User: The target is a core-binding (CB) domain-containing protein from Pseudomonadota.

Target sequence: MSFYRDLLTEQYGSEIGSIVGCGLDRLERKVSSIEIQEAVQFYEANKITINHEAINHRREAVANFVREQFY

Starting binder: SRHRRRIARLEDAYGDLFFALFRLNRNGYAPKDRAEVRRLRAELKRRYAEVSPSSPAGREAKRKAGRVLAMAERMQ

Predicted starting complex, target first:
């Protein structure tokens, strides 16, 4: 039950391996390389300290979701 | 040991919260995902409190848990 932890530790280091990899191992399903990359990118974008661009990006993602639901 | 089991539970909790945040963001803050984040944030805080900072492994696990909690605070 540590497949993704070990994989991501080797590729990205122990921080990503233990947070993202352990979370992936908890899913108990096969995870695509695309979803893995998205999860790592999400961690990197959000791991540290509040800034206005991060907040605005999340707000824009919500706005885009709403637009897609109606179009 | 009890200490190692507590660390493992803390790791499980911050992994679960991390992916709840990932889903929350991907799904555009859907009510179901918001509720799940609230539940897992509370669980993580409980597991955080259980782990002693007296060992290097405990300190490292608590540091990572704190990082995921900070992510949750920004996204609420």
């Amino acid at each position: 039950m540590s497949f993704y932890r070990d994989l991501l530790t080797e590729q990205y280091g122990s921080e990503i391996g233990s947070i993202v990899g352990c979370g992936l191992d908890r899913l108990e399903r096969k995870v695509s390389s695309i979803e893995i990359q998205e999860a790592v990118q999400f961690y990197e974008a959000n791991k540290i300290t509040i800034n206005h661009e991060a907040i605005n990006h999340r707000r824009e993602a919500v706005a885009n979701f709403v637009r897609e639901q109606f179009y | 040991s009890r200490h190692r089991r507590r660390i493992a539970r803390l790791e499980d909790a911050y992994g679960d919260l991390f992916f709840a945040l990932f889903r929350l963001n991907r799904n555009g803050y859907a009510p179901k995902d918001r509720a799940e984040v609230r539940r897992l944030r509370a669980e993580l805080k409980r597991r955080y409190a259980e782990v002693s900072p007296s060992s290097p492994a405990g300190r490292e696990a608590k540091r990572k848990a704190g990082r995921v909690l900070a992510m949750a605070e920004r996204m609420q």

Advisor: All structures and binding effects discussed here are computed predictions, not measurements.

User: What do Leu21→Glu and Glu60→His do to the binder?

Advisor: The mutant ranks far lower and has no reliable bound structure, so the start remains the running best. Leu21 in helix 1 rests against target Phe42, where a charge probably fits poorly. Replacing Glu60 in helix 3 removes a like charge near target Glu15, but any benefit is hidden.

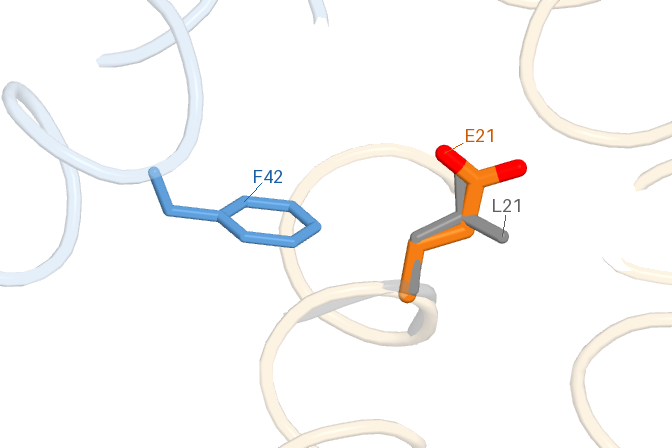
Leu21→Glu overlaid on the earlier pose beside target Phe42, with old side chains gray, new ones orange and target residues blue. Here and below, any dashes link polar atoms that lie close in one sampled model; only those that persist from model to model count as bonds in the text.

User: What about Asp12→Asn with Phe19→Arg?

Advisor: A much weaker binder is expected, with no dependable placement. In helix 1, Asp12 forms a salt bridge with target Arg26, and Phe19 nestles among target Val20, Gly23, Leu24 and Ala39. Losing the bridge and putting charge into that nonpolar patch could both hurt.

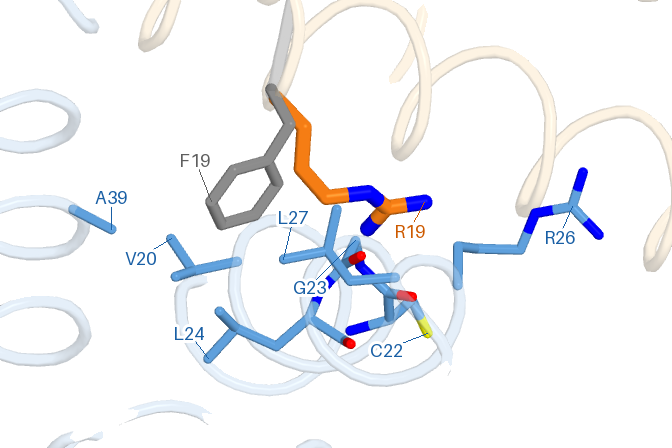
Phe19→Arg overlaid near target Val20, Gly23, Leu24 and Ala39.

User: And Phe18→Tyr with Tyr29→Ser?

Advisor: This ranks lower. Phe18 in helix 1 contacts target Ile19, Val20, Ala39, Phe42 and Tyr43. Tyrosine keeps most of that and hydrogen-bonds to the backbone of target Ala39 and Tyr43, perhaps without repaying the cost of burying its hydroxyl. Loop position 29 has no steady contact either way.

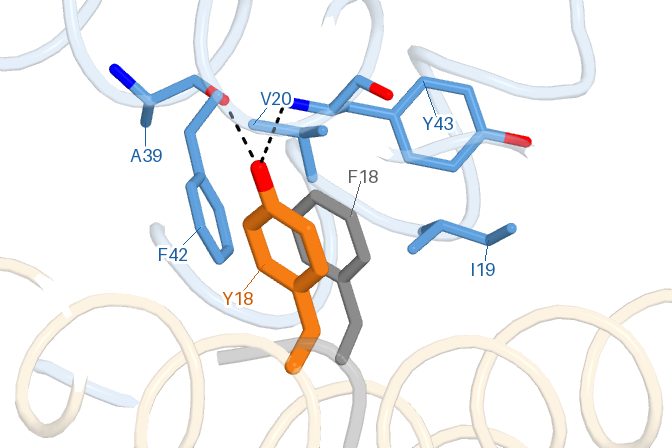
Phe18→Tyr among target Ile19, Val20, Ala39, Phe42 and Tyr43.

User: How do Phe18→Ile and Phe22→Trp fare?

Advisor: They are predicted to destabilize the complex severely, leaving its arrangement uncertain. Phe22 in helix 1 lies against target Glu38, Ala39 and Phe42. Tryptophan may crowd that spot, while isoleucine may underfill the space Phe18 occupies.

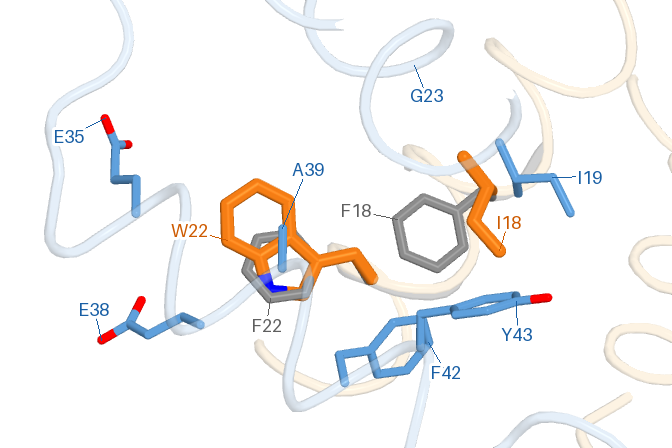
Phe18→Ile and Phe22→Trp near target Ile19, Glu38, Ala39 and Phe42.

User: What happens with Phe18→Asp and Met71→Ile?

Advisor: The mutant ranks far lower and cannot be placed reliably. Aspartate would bury a charge in Phe18's hydrophobic pocket. Branched isoleucine may also lack the reach of Met71, which extends from helix 3 to target Phe42, Tyr43, Asn46 and Lys47.

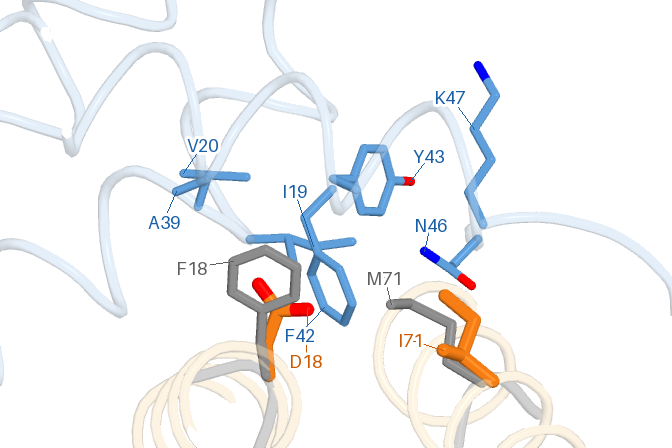
Phe18→Asp and Met71→Ile overlaid near target Ile19, Phe42, Tyr43 and Lys47.

User: Suppose Glu11→Asp accompanies Phe18→Tyr?

Advisor: The modelled interface deteriorates sharply. Asp11 in helix 1 retains glutamate's salt bridge to target Arg5, Tyr18 repeats its backbone hydrogen bonds, and binder Arg67 loses its packing against target Tyr43. These modest changes do not explain so large a drop.

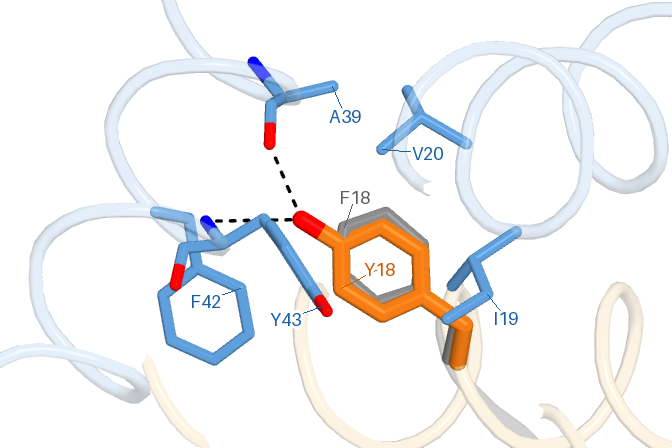
Phe18→Tyr beside target Ala39, Phe42 and Tyr43.

User: What of Asn25→Leu and Arg74→Tyr?

Advisor: The pair is predicted to be very harmful. Originally, Asn25 in helix 1 touches target Phe42, and Arg74 in helix 3 lies along target Ile48 and Ile50. Greater hydrophobicity seems insufficient here, but without a trustworthy mutant structure the cause is unclear.

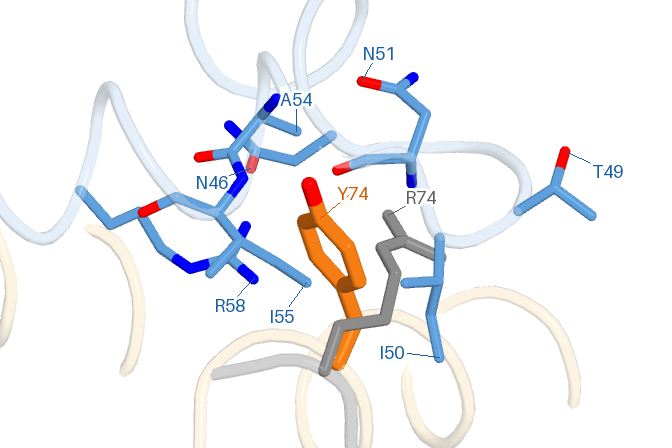
Arg74→Tyr overlaid near target Asn46, Ile50 and Arg58.

User: How does Glu11→Arg with Leu69→Phe compare?

Advisor: It ranks lower. The salt bridge to target Arg5 becomes a meeting of like charges, and binder Arg63 loses its bridge to target Glu15. Position 69 in helix 3, previously without a steady partner, reaches target Phe65, apparently too little to compensate.

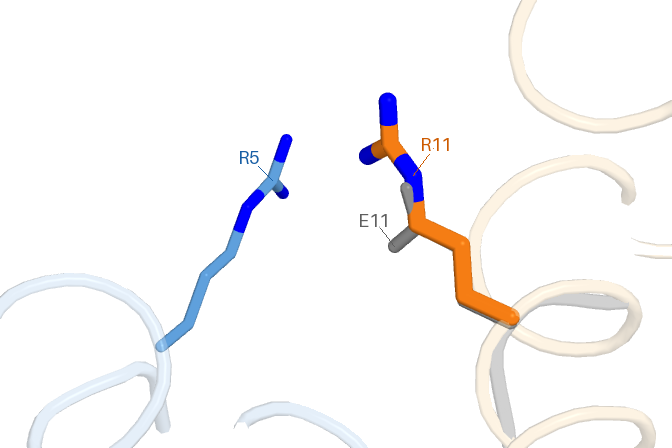
Glu11→Arg beside target Arg5, with the old binder overlaid on the new pose.

User: And Gly15→Lys with Gly28→Arg?

Advisor: Far weaker binding is expected, with no settled binding position. Gly15 in helix 1 just grazes target Ile19 and Gly23, so there may be no room for lysine. Gly28 has no steady target contact, though its loop might depend on glycine's flexibility.

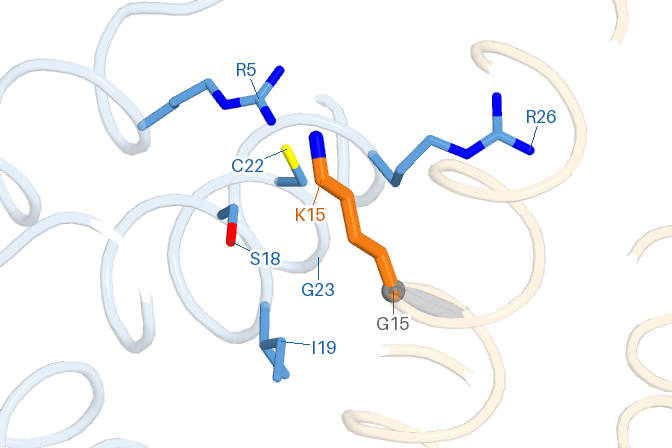
Gly15→Lys overlaid near target Ile19, Cys22 and Gly23.

User: What follows from Glu60→Asp and Lys64→Val?

Advisor: The modelled interface deteriorates. Both helix 3 substitutions remove like-charge encounters, with target Glu15 and Arg5 respectively. However, valine keeps only the contact with target Ile19, giving up lysine's hydrogen bond and packing with target Ser18. The smaller footprint may outweigh the electrostatic relief.

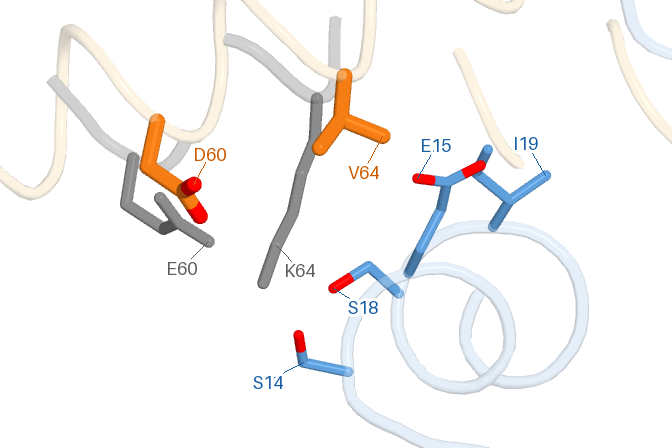
Lys64→Val and Glu60→Asp near target Glu15, Ser18 and Ile19.

User: What about Ala8→Arg with Gly66→Phe?

Advisor: This mutant ranks higher and becomes the running best. Phe66 in helix 3 settles against target Val62, where glycine had no steady contact. Position 8 in helix 1 has none before or after, so the added hydrophobic packing is the likelier explanation, though neither substitution is tested alone.

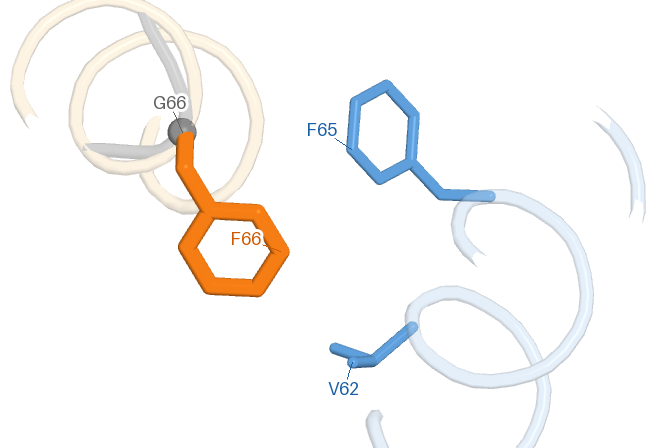
Gly66→Phe near target Val62 and Phe65, with the old binder overlaid on the new pose.

User: On that background, what do Phe18→Gly and Arg74→Met do?

Advisor: They are predicted to destabilize the complex greatly. Glycine forfeits all of Phe18's packing, while position 74 trades target Ile48 for Ile50 and Arg58. The emptied pocket probably matters most.

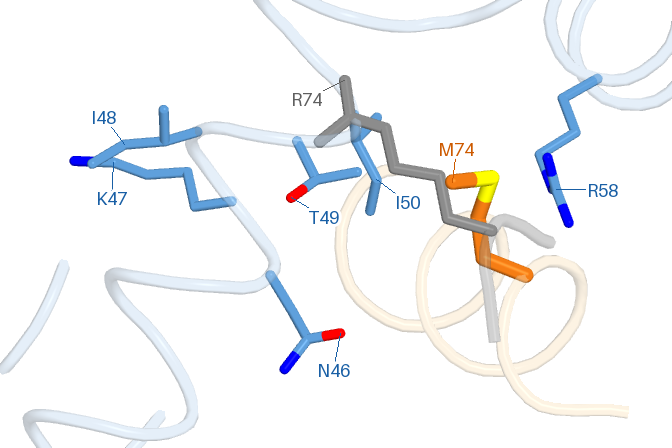
Arg74→Met near target Ile48, Ile50 and Arg58.

User: And Val68→Gly with Met71→Arg?

Advisor: The mutant ranks far lower, and its placement is uncertain. Val68 touches target Ile19; glycine removes that side chain and may loosen helix 3. Arginine would bring positive charge to where Met71 meets target Tyr43, Asn46 and Lys47, possibly repelling the lysine.

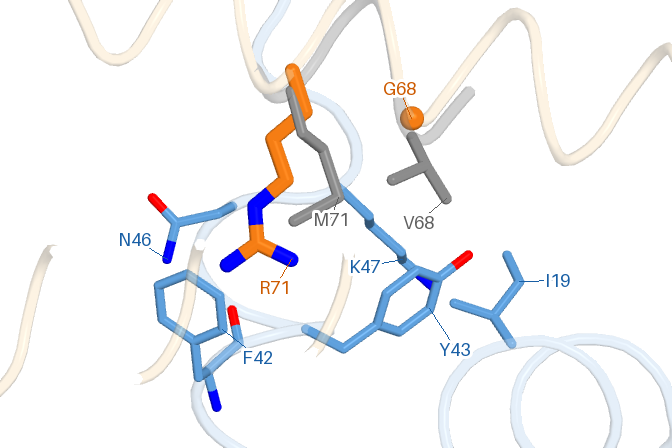
Met71→Arg and Val68→Gly overlaid near target Ile19, Tyr43 and Lys47.

User: How do Glu11→Arg and Ala72→Val fare?

Advisor: A weaker binder is expected. The salt bridges to target Arg5 and Glu15 disappear again, although binder Lys45 gains contact with target Gln69. Position 72 in helix 3 has no steady partner either way, so the charge reversal is the likelier cause.

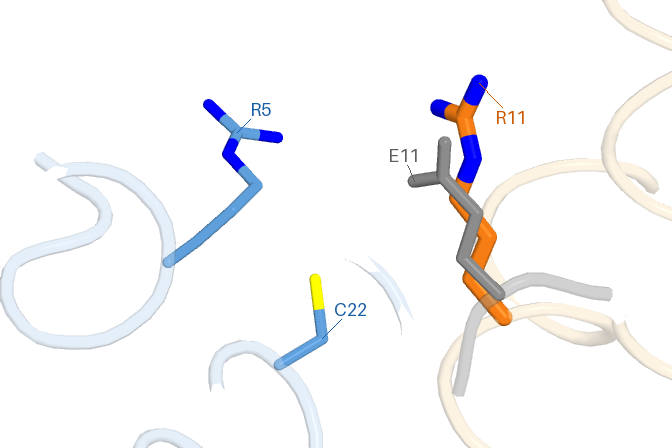
Glu11→Arg near target Arg5 and Cys22.

User: What of Glu11→Met and Asp12→Met?

Advisor: These are predicted to be very harmful, leaving no reliable complex. The two acids pair with target Arg5 and Arg26, and neutral methionine can form neither salt bridge, which plausibly explains the drop.

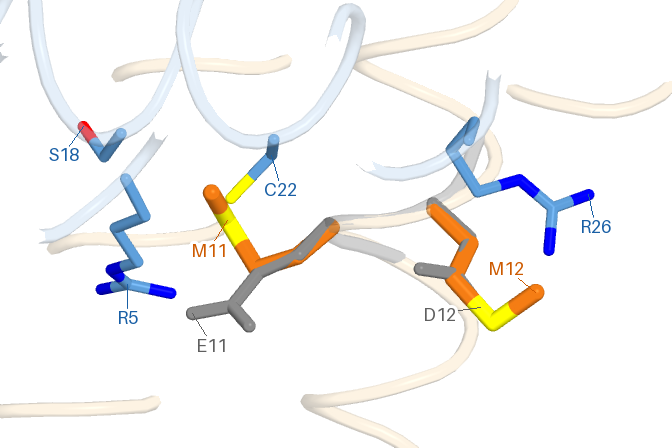
Glu11→Met and Asp12→Met overlaid near target Arg5 and Arg26.

User: Suppose Lys64→Phe accompanies Arg67→Leu?

Advisor: The modelled interface improves, and both join the running best. Phe64 sheds lysine's like charge near target Arg5 and spreads across target Ser14, Glu15, Ser18 and Ile19, much more surface than valine covered. Binder Tyr14 takes over hydrogen bonding to target Ser18. Leu67 still touches target Glu15 but loses arginine's salt bridge to it and contacts with target Tyr43. Broader packing may outweigh those losses, though the two effects cannot be separated.

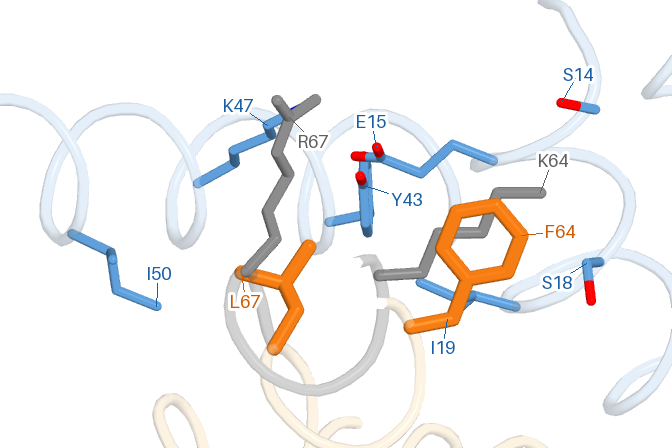
Lys64→Phe and Arg67→Leu near target Ser14, Glu15, Ser18, Ile19 and Tyr43.

User: What happens with Lys45→Glu and Tyr48→Phe?

Advisor: They are predicted to be harmless, ranking about the same, and are not kept. In helix 2, position 45 loses a faint touch with target Gln69, and the ring at 48 shifts from target Phe70 to Phe65, perhaps an even trade.

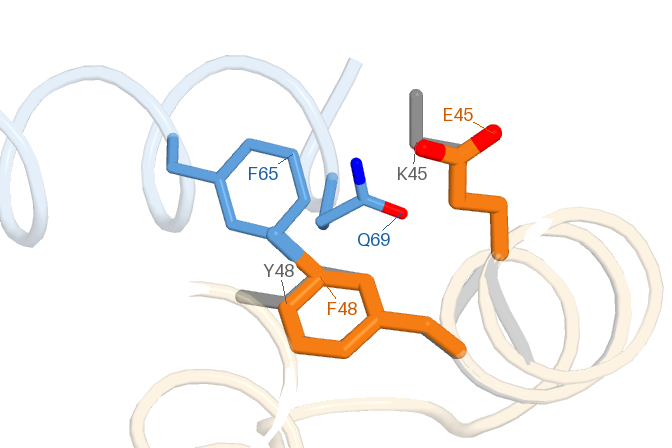
Tyr48→Phe and Lys45→Glu near target Phe65 and Gln69, with the old binder overlaid on the new pose.

User: And His3→Gln with Phe22→Leu?

Advisor: The pair is predicted to stabilize the complex and is carried forward. Leu22 keeps target Ala39 and Phe42 but leaves Glu38, while binder Arg74 gains a hydrogen bond to the backbone of target Lys47. Leucine may fit more comfortably, although position 3 in helix 1, without steady contact either way, could contribute indirectly.

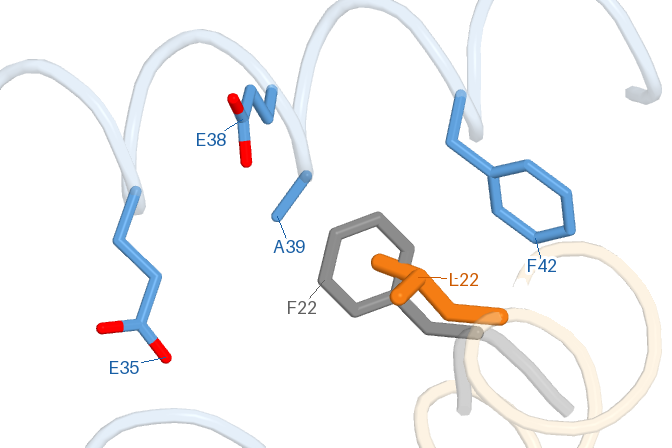
Phe22→Leu near target Glu38, Ala39 and Phe42.

User: How does Asp16→Glu with Leu69→Tyr compare?

Advisor: It ranks lower. Glu16 in helix 1 keeps the salt bridge to target Arg26 and adds packing there. Position 69 moves from target Phe70 to Phe65, and binder Leu67 loses target Ile19, so the larger ring may disturb how helix 3 sits.

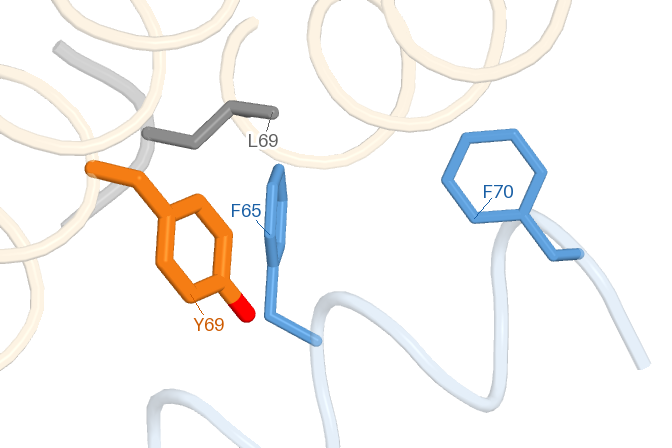
Leu69→Tyr near target Phe65 and Phe70.

User: Which design is best overall, and what does this target want?

Advisor: The best combines Ala8→Arg, Gly66→Phe, Lys64→Phe, Arg67→Leu, His3→Gln and Phe22→Leu. It ranks far higher than the start, with a confidently predicted interface.

Final binder: SRQRRRIRRLEDAYGDLFFALLRLNRNGYAPKDRAEVRRLRAELKRRYAEVSPSSPAGREAKRFAFLVLAMAERMQ

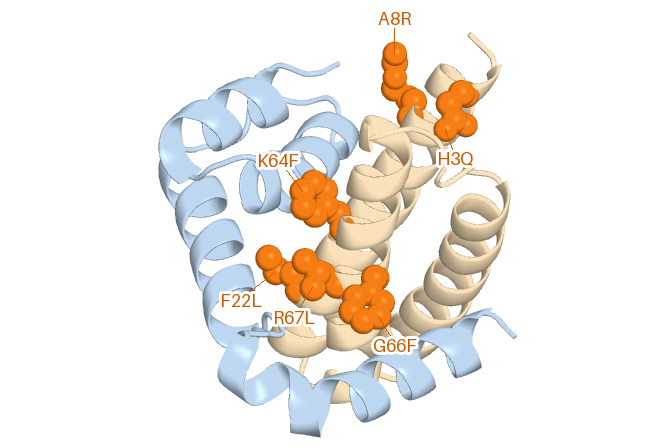
The final complex, with the target pale blue, the binder pale orange and side chains that differ from the start as orange spheres.

The predictions favor a hydrophobic centre, with binder Phe18 and Phe19 covering the patch around target Val20 and Ala39, and binder Leu21 and Leu22 against target Phe42. Beside it, acids at binder positions 11, 12 and 16 pair with target Arg5 and Arg26. Helix 3 adds nonpolar surface: Phe64, Leu67 and Val68 around target Ile19, Phe66 against target Val62 and Val66, and Met71 against target Tyr43.

They disfavor replacing binder Phe18, putting charge into the hydrophobic centre, removing the acids at 11 and 12, and placing a long side chain at 15 or a ring at 69. Because every mutant carries two substitutions, each of these preferences remains an inference.